Scientist: The target is a DUF559 domain-containing protein from Chloroflexota, possibly just one domain of it: MKDLFRTDDPFERLWNALREHRLRPLKNRLAGDYPVDITLRARGGYLGIRCIEDEAACESPAALLPERWQLLQLPVERIRHDLNGCLRQIGAALVELGGSVLGLPTAET

The starting nanobody, numbered sequentially rather than by an antibody scheme, is: DVQLQASGGGSVQAGGSLRLSCVASQNIFDTYTMGWYRQVPGSQRERVALIYSTWISYAGSVEGRFTISRDNAKNSIYLQMNNLKPEDSAVYYCRANGIRQYWGQGTQVTVSS

In silico complex, binder last:
């Protein structure tokens, strides 16, 4: 039996890590018309995550999202080199949204 | 709401140094990626440097000359800018980026040749 290797795709690494933390992420959803790579449920809505190559844009994405959606944009380079930091930031964002973060690292010390 | 207050801009000659500071009104560094952006009139704001915990990223045009740092006890980030060039002249903004985006008021940096 062979597991197909998902070698270096930062999206798949993040998605798998979220599953391992039992957060039940969803792939490739739309927040209204706005595409998000990963969706997490929070107590008041949804947290969308976009894996982005560049943070040059100054546009606020909040105006593009439906009510009860929030967006976190993570650079793919950070996912590659600091996956645990990405998980901590996601966990902190879920707490800010009133969600539970069982099993995720926190930013505490 | 989070307020960001940037300071430390000014005028220097090429080759000089400046240090920018940005104070956040709340402890947000666990939830938000902090950074510095700059803007020349008529252009989009461009990323200069980002920091989250121990992860740091620089724009290529400033790498090796600029250093971002943070002081969690003071809710502050800094940008040490060395070997300044005229093309570094811009309004510099600090930003907190997470599920919301907060911008500081700009601080002008002017580098004369």
């Amino acid at each position: 039996m062979k597991d197909l290797f998902r070698t270096d795709d930062p999206f798949e690494r993040l998605w798998n890590a979220l599953r391992e933390h039992r957060l039940r992420p969803l792939k490739n959803r739309l927040a209204g018309d706005y595409p998000v790579d990963i969706t997490l449920r929070a107590r008041g809505g949804y947290l969308g995550i976009r894996c982005i190559e560049d943070e040059a844009a100054c546009e606020s994405p909040a105006a593009l999202l439906p009510e009860r959606w929030q967006l976190l944009q993570l650079p793919v380079e950070r996912i590659r080199h600091d996956l645990n930091g990405c998980l901590r930031q996601i966990g902190a964002a879920l707490v800010e949204l009133g969600g539970s973060v069982l099993g995720l690292p926190t930013a505490e010390t | 709401d989070v307020q960001l207050q940037a300071s430390g801009g000014g005028s220097v000659q090429a080759g000089g140094s400046l240090r920018l500071s940005c104070v956040a009104s709340q402890n947000i560094f666990d939830t938000y990626t902090m950074g510095w952006y700059r803007q020349v009139p008529g252009s989009q704001r461009e990323r200069v440097a980002l920091i989250y915990s121990t992860w740091i990223s620089y724009a290529g045009s400033v790498e090796g000359r600029f250093t971002i740092s943070r002081d969690n006890a003071k809710n502050s980030i800094y940008l040490q800018m060395n070997n300044l060039k005229p093309e570094d002249s811009a309004v510099y903004y600090c930003r907190a980026n997470g599920i919301r985006q907060y911008w500081g008021q700009g601080t002008q940096v002017t580098v004369s040749s």

Colleague: Every structure and binding outcome here is a computational prediction, not a measurement.

Scientist: The first trial is p.Gly98Val + p.Gln101Arg, in CDR3. Gly98 grazes target Leu71, Leu72 and Gln89, and Gln101 hydrogen-bonds to target Ser60. Does the pair improve predicted affinity?

Colleague: No, it comes out about equal, so neither edit is kept. Val98 packs against target Gln89, Ala92 and Ala93, Arg101 keeps the Ser60 bond, and binder Ile99 gains contacts. But binder Thr31, Tyr32 and Trp55 lose some, including Tyr32's bond to target Glu96, so the changes may cancel.

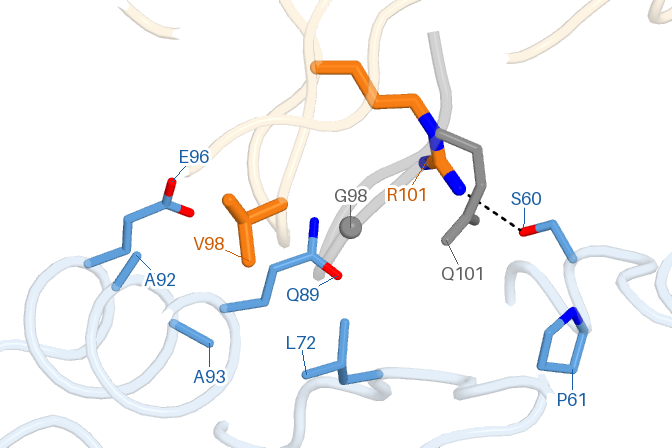
The p.Gly98Val + p.Gln101Arg edits near target Ser60, Gln89, Ala92 and Ala93, with old side chains gray, new ones orange and target residues blue. Only one of the repeated predictions is pictured each time, with dashes for its possible hydrogen bonds; the discussion ignores those that don't recur across predictions.

Scientist: In CDR2, Trp55 rests against target Arg78 and Asp82, while Ile56 has no lasting contact. True or false: p.Trp55Tyr + p.Ile56Thr strengthens predicted binding.

Colleague: True, and this becomes the parent sequence. Tyr55 keeps both partners, and Thr56 still makes no lasting contact. Binder Arg47 gains a salt bridge to target Asp54, while binder Asp30 leaves target Ala107. A smaller ring with a hydroxyl may suit this charged patch, but neither edit is tried alone.

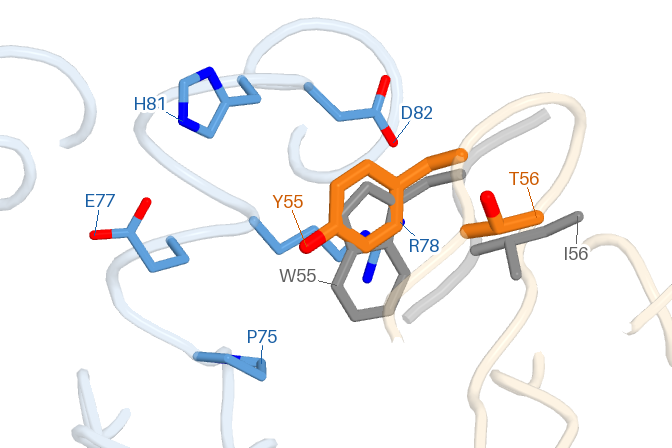
The p.Trp55Tyr + p.Ile56Thr edits beside target Arg78, His81 and Asp82.

Scientist: Tyr52, also in CDR2, packs against target Arg78, Gly85 and Gln89 and hydrogen-bonds to the Gln89 backbone. Should p.Tyr52Leu bind worse than the parent sequence?

Colleague: Yes, it is predicted to be far worse, with no reliable binding pose. Glycine leaves room on a helix surface where a flat ring can lie. Leucine probably fits that space poorly, and it has no hydroxyl to reach the backbone.

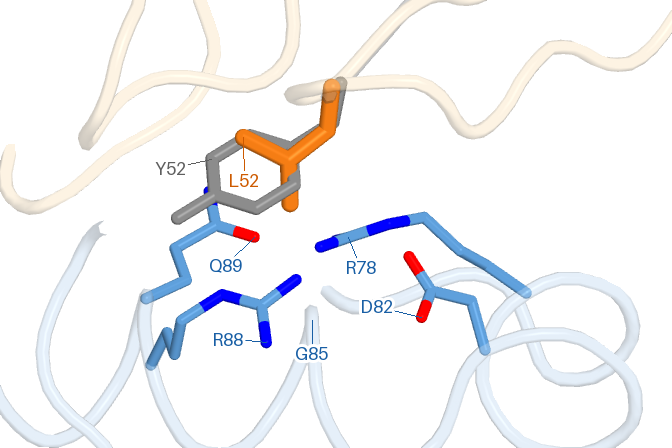
The p.Tyr52Leu edit near target Arg78, Gly85 and Gln89.

Scientist: Asn97 in CDR3 hydrogen-bonds to target Glu55. Would you label p.Asn97Glu a gain, a loss or neutral?

Colleague: Neutral, by the prediction, so the parent sequence stands. Glu97 gives up Glu55 and makes a backbone hydrogen bond with target Gln89, perhaps an even trade.

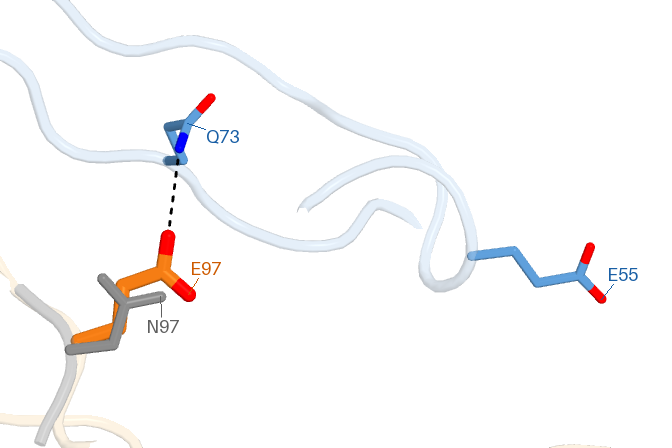
The p.Asn97Glu edit near target Glu55 and Gln73.

Scientist: Back to binder Tyr52, lying against target Arg78, Gly85 and Gln89. What would you expect from p.Tyr52Glu?

Colleague: Much weaker predicted binding, and no credible pose. Glutamate could in principle pair with Arg78, but charge apparently cannot replace the ring's packing and the tyrosine's hydrogen bond.

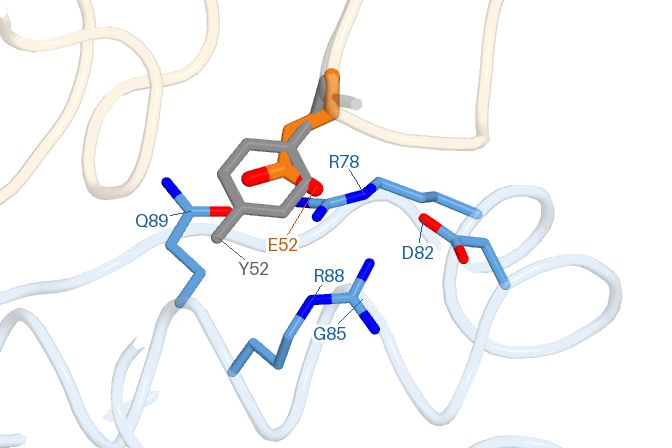
The p.Tyr52Glu variant overlaid on the parent pose, near target Arg78, Gly85 and Gln89.

Scientist: Tyr32 in CDR1 hydrogen-bonds to target Glu96, and binder Tyr55 sits against target Arg78 and Asp82. Is p.Tyr32Ser + p.Tyr55Ile a downgrade?

Colleague: Yes, a large predicted downgrade, and the placement becomes uncertain. Serine may be too short to reach Glu96, and isoleucine lacks a flat face for Arg78. Either edit, or both, could be responsible.

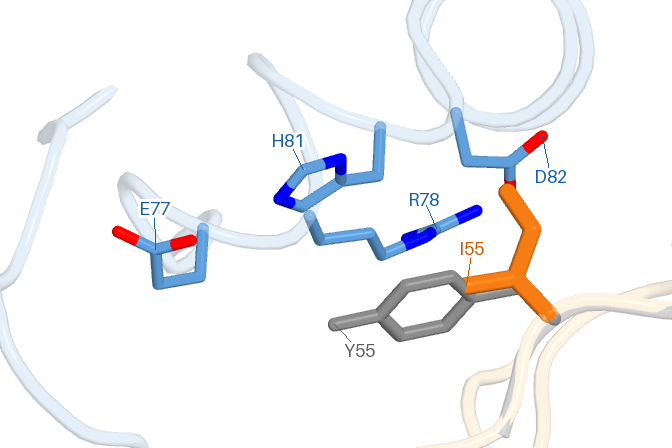
The p.Tyr55Ile edit overlaid on the parent pose, near target Arg78, His81 and Asp82.

Scientist: Thr31 in CDR1 makes a backbone hydrogen bond with target Gln89 and touches target Ala92, while binder Asn97 bonds to target Glu55. Does p.Thr31Ala + p.Asn97Glu improve affinity?

Colleague: Yes, predicted affinity is better, and both edits enter the parent sequence. Ala31 keeps both contacts, and Glu97 only brushes target Gln73 and Gln89. In the binder's framework, Arg47 now packs against target Glu55 and Trp103 against target Cys58. Since p.Asn97Glu alone is neutral, the gain points to Ala31 or the combination. A methyl group may be all that is needed beside Ala92.

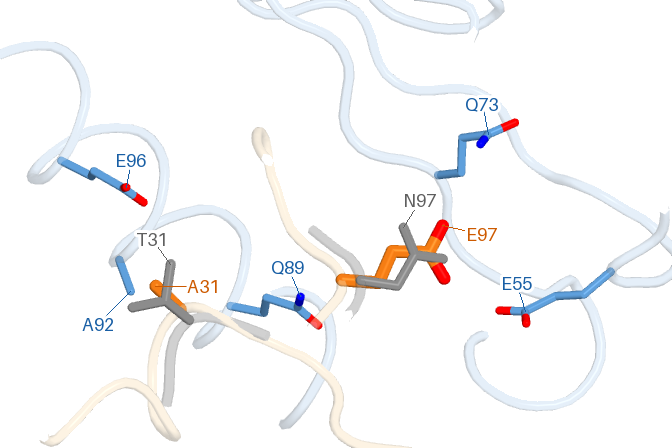
The p.Thr31Ala + p.Asn97Glu edits with target Glu55, Gln73, Gln89 and Ala92.

Scientist: Binder Tyr32 now both packs against and bonds to target Glu96, and binder Tyr52 still covers target Arg78, Gly85 and Gln89. True or false: p.Tyr32Asn + p.Tyr52Gly strengthens binding.

Colleague: False; predicted binding is far weaker, with no trustworthy pose. Two rings disappear together, so the blame cannot be divided, though the earlier edits at binder position 52 suggest that losing that tyrosine could be enough.

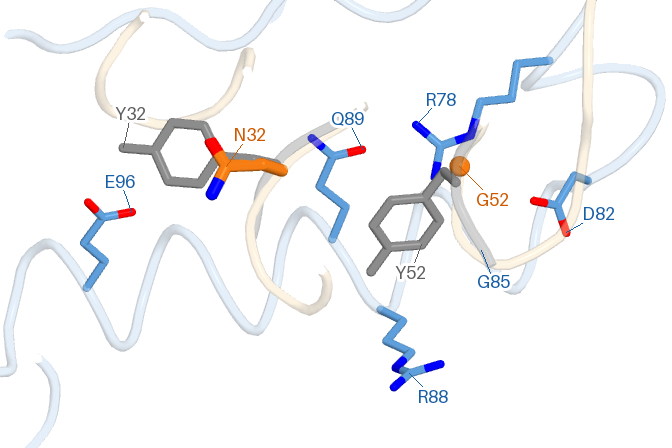
The p.Tyr32Asn + p.Tyr52Gly variant overlaid on the parent pose, near target Arg78, Gly85, Gln89 and Glu96.

Scientist: Met34 in CDR1 has no steady contact with the target. Should p.Met34Leu bind worse?

Colleague: No, it is predicted to bind about the same, and it is not kept. Leu34 also stays clear of the target. This position usually faces a nanobody's core, where a similar hydrophobic residue may serve equally well.

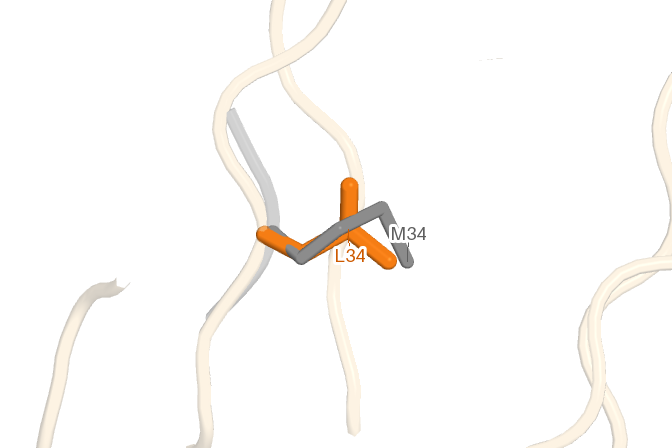
The p.Met34Leu edit, with no target residue close enough to draw.

Scientist: Leu50 in CDR2 packs against target Glu55. Is p.Leu50Ser a gain, a loss or neutral?

Colleague: A predicted gain, so Ser50 joins the parent sequence. It hydrogen-bonds to Glu55. Leucine offers a carboxylate only a greasy surface, so a small hydrogen-bond donor is plausibly the better neighbor.

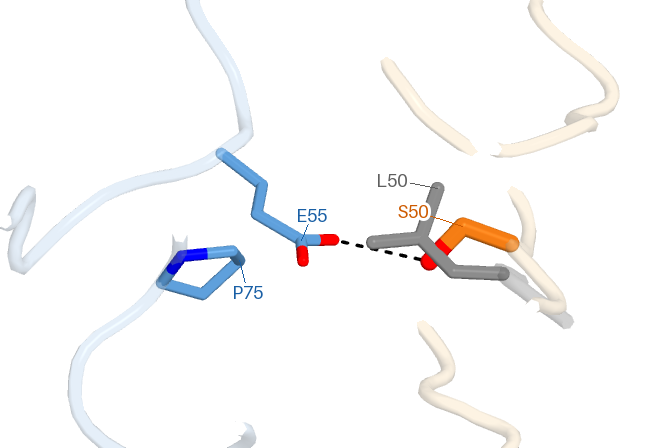
The p.Leu50Ser edit near target Glu55 and Pro75.

Scientist: Binder Tyr32 holds target Glu96, and Ile99 in CDR3 packs against target Gln70, Glu96 and Leu97. What would you expect from p.Tyr32Lys + p.Ile99Trp?

Colleague: Far weaker binding is expected, and no convincing pose emerges. Lysine could complement Glu96 but lacks the ring, and tryptophan may crowd the space isoleucine fills. This trial cannot separate the two effects.

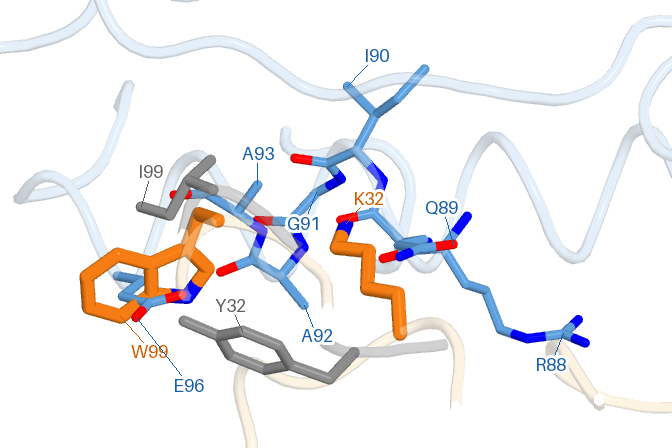
The p.Tyr32Lys + p.Ile99Trp variant overlaid on the parent pose, near target Gln89, Ala92, Ala93 and Glu96.

Scientist: In CDR1, Thr33 hydrogen-bonds to target Gln89, while Met34 stays off the interface. Is p.Thr33Asp + p.Met34Leu a downgrade from the parent sequence?

Colleague: Yes, a predicted downgrade. Asp33 loses the bond and only skims target Arg78 and Gln89, and Leu34 again makes no lasting contact. Binder Arg45 picks up target Cys58 as binder Arg95 lets it go. Because p.Met34Leu is neutral on the previous parent sequence, the lost threonine bond is the likelier cause.

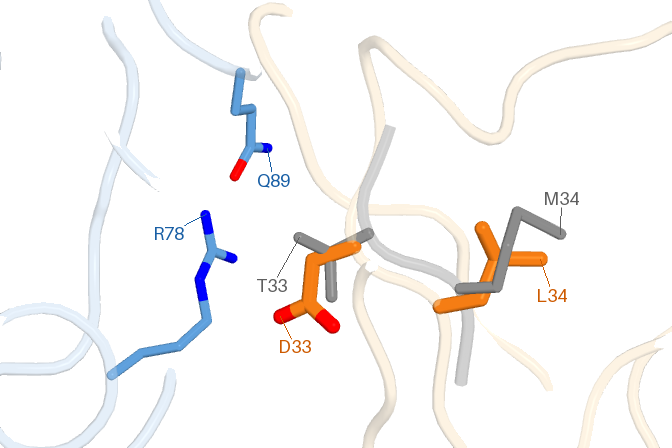
The p.Thr33Asp + p.Met34Leu edits with target Arg78 and Gln89.

Scientist: Take p.Tyr32Trp alone, replacing the tyrosine that packs against and bonds to target Glu96. Does it give better affinity?

Colleague: No, predicted affinity is far poorer, without a dependable pose. This isolates binder position 32 and shows that being aromatic is not enough. Tryptophan is bulkier and places its hydrogen-bond donor differently, so tyrosine's shape and hydroxyl may both matter.

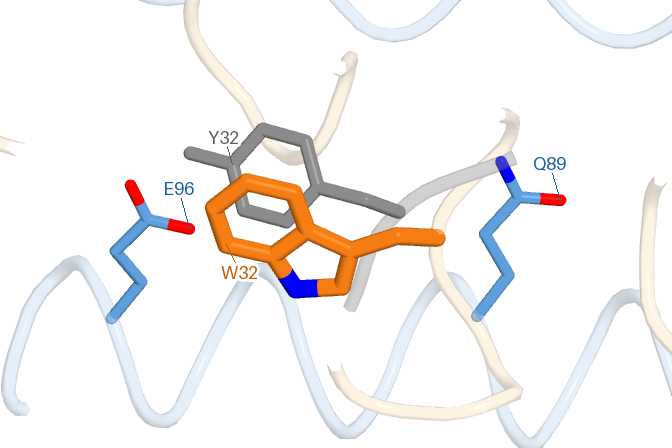
The p.Tyr32Trp edit near target Gln89 and Glu96.

Scientist: Binder Tyr52 contacts target Arg78, Gly85 and Gln89, and binder Tyr55 now contacts target Arg78, His81 and Asp82. True or false: p.Tyr52Arg + p.Tyr55Ser strengthens binding.

Colleague: False; computed binding is much weaker, and the binder cannot be placed with confidence. Both rings around Arg78 are gone, and the new arginine may repel it. The result fits the other edits at position 52, so it says little about Ser55 itself.

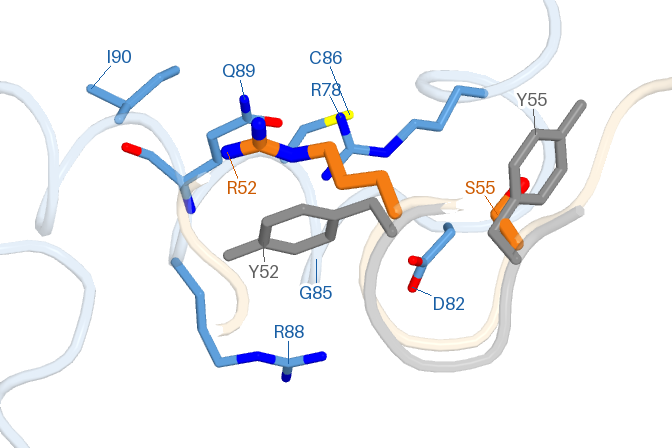
The p.Tyr52Arg + p.Tyr55Ser variant overlaid on the parent pose, near target Arg78, Asp82, Gly85 and Gln89.

Scientist: Binder Tyr32 and Thr33 hydrogen-bond to target Glu96 and Gln89, respectively. Should p.Tyr32Glu + p.Thr33Leu bind worse?

Colleague: Yes, far worse in the prediction, and no pose is reliable. Glutamate would bring a negative charge toward Glu96, and leucine's side chain cannot hydrogen-bond to Gln89. Both changes plausibly contribute.

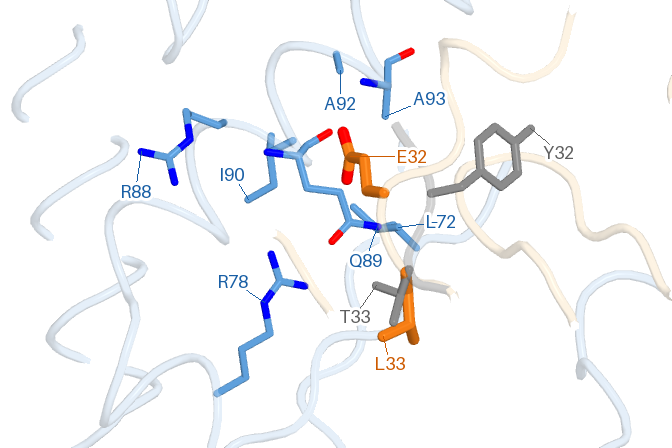
The p.Tyr32Glu + p.Thr33Leu variant overlaid on the parent pose, near target Arg78, Gln89 and Ala92.

Scientist: Binder Ala31 touches target Ala92 and makes a backbone bond with target Gln89, next to binder Tyr32 on target Glu96. How would you label p.Ala31Ser + p.Tyr32Asn?

Colleague: A predicted loss, though the binder still finds a pose. Ser31 keeps alanine's contacts, while Asn32 loses Glu96 and barely reaches Gln89. That makes the missing tyrosine the likelier cause, although neither edit is tried alone.

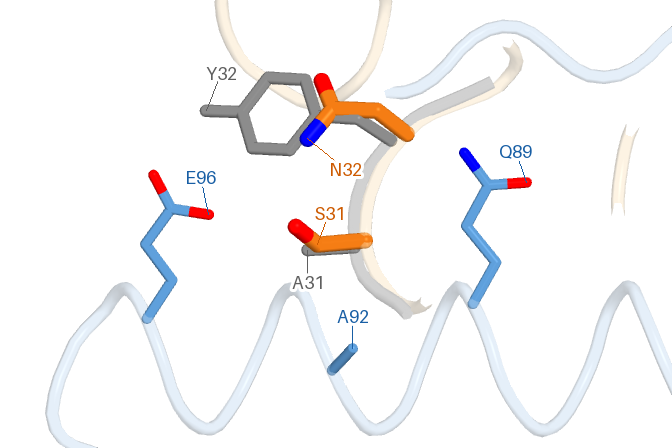
The p.Ala31Ser + p.Tyr32Asn edits near target Gln89, Ala92 and Glu96.

Scientist: Which design comes out best overall?

Colleague: The one carrying p.Thr31Ala + p.Leu50Ser + p.Trp55Tyr + p.Ile56Thr + p.Asn97Glu. It is predicted to bind far better than the starting nanobody, with a confidently modelled interface. Its sequence is: DVQLQASGGGSVQAGGSLRLSCVASQNIFDAYTMGWYRQVPGSQRERVASIYSTYTSYAGSVEGRFTISRDNAKNSIYLQMNNLKPEDSAVYYCRAEGIRQYWGQGTQVTVSS

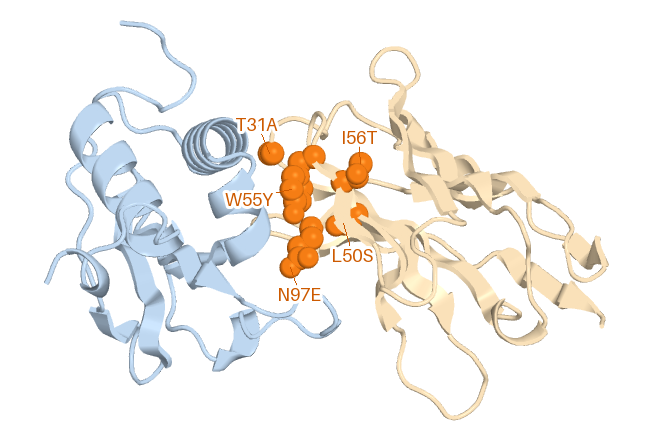
The final complex, with the target pale blue, the binder pale orange and side chains that differ from the start as orange spheres.

Scientist: So what does this target want from a binder?

Colleague: The predictions favor two tyrosines that both pack and hydrogen-bond: binder Tyr52 across target Arg78, Gly85 and Gln89, and binder Tyr32 against target Glu96. Every variant replacing either fares worse. Target Gln89 also bonds with binder Thr33 and, through the backbone, with Ala31, where a small side chain seems sufficient. Binder Tyr55 appears to suit target Arg78, His81 and Asp82, though that evidence comes only from paired edits.

Around target Glu55, the predictions favor polar partners, with a hydrogen bond from binder Ser50 and a salt bridge from binder Arg47. Binder Ile99 packs against target Gln70, Glu96 and Leu97, binder Tyr37, Arg95 and Trp103 gather around target Cys58, and binder Gln101 meets target Ser60, but none is edited alone. Binder positions 34 and 97 tolerate the substitutions tried.

They argue against trading either key tyrosine for a charged, aliphatic or smaller residue, enlarging Tyr32 to tryptophan, giving up Thr33's hydrogen bond, or leaving a greasy side chain at binder position 50.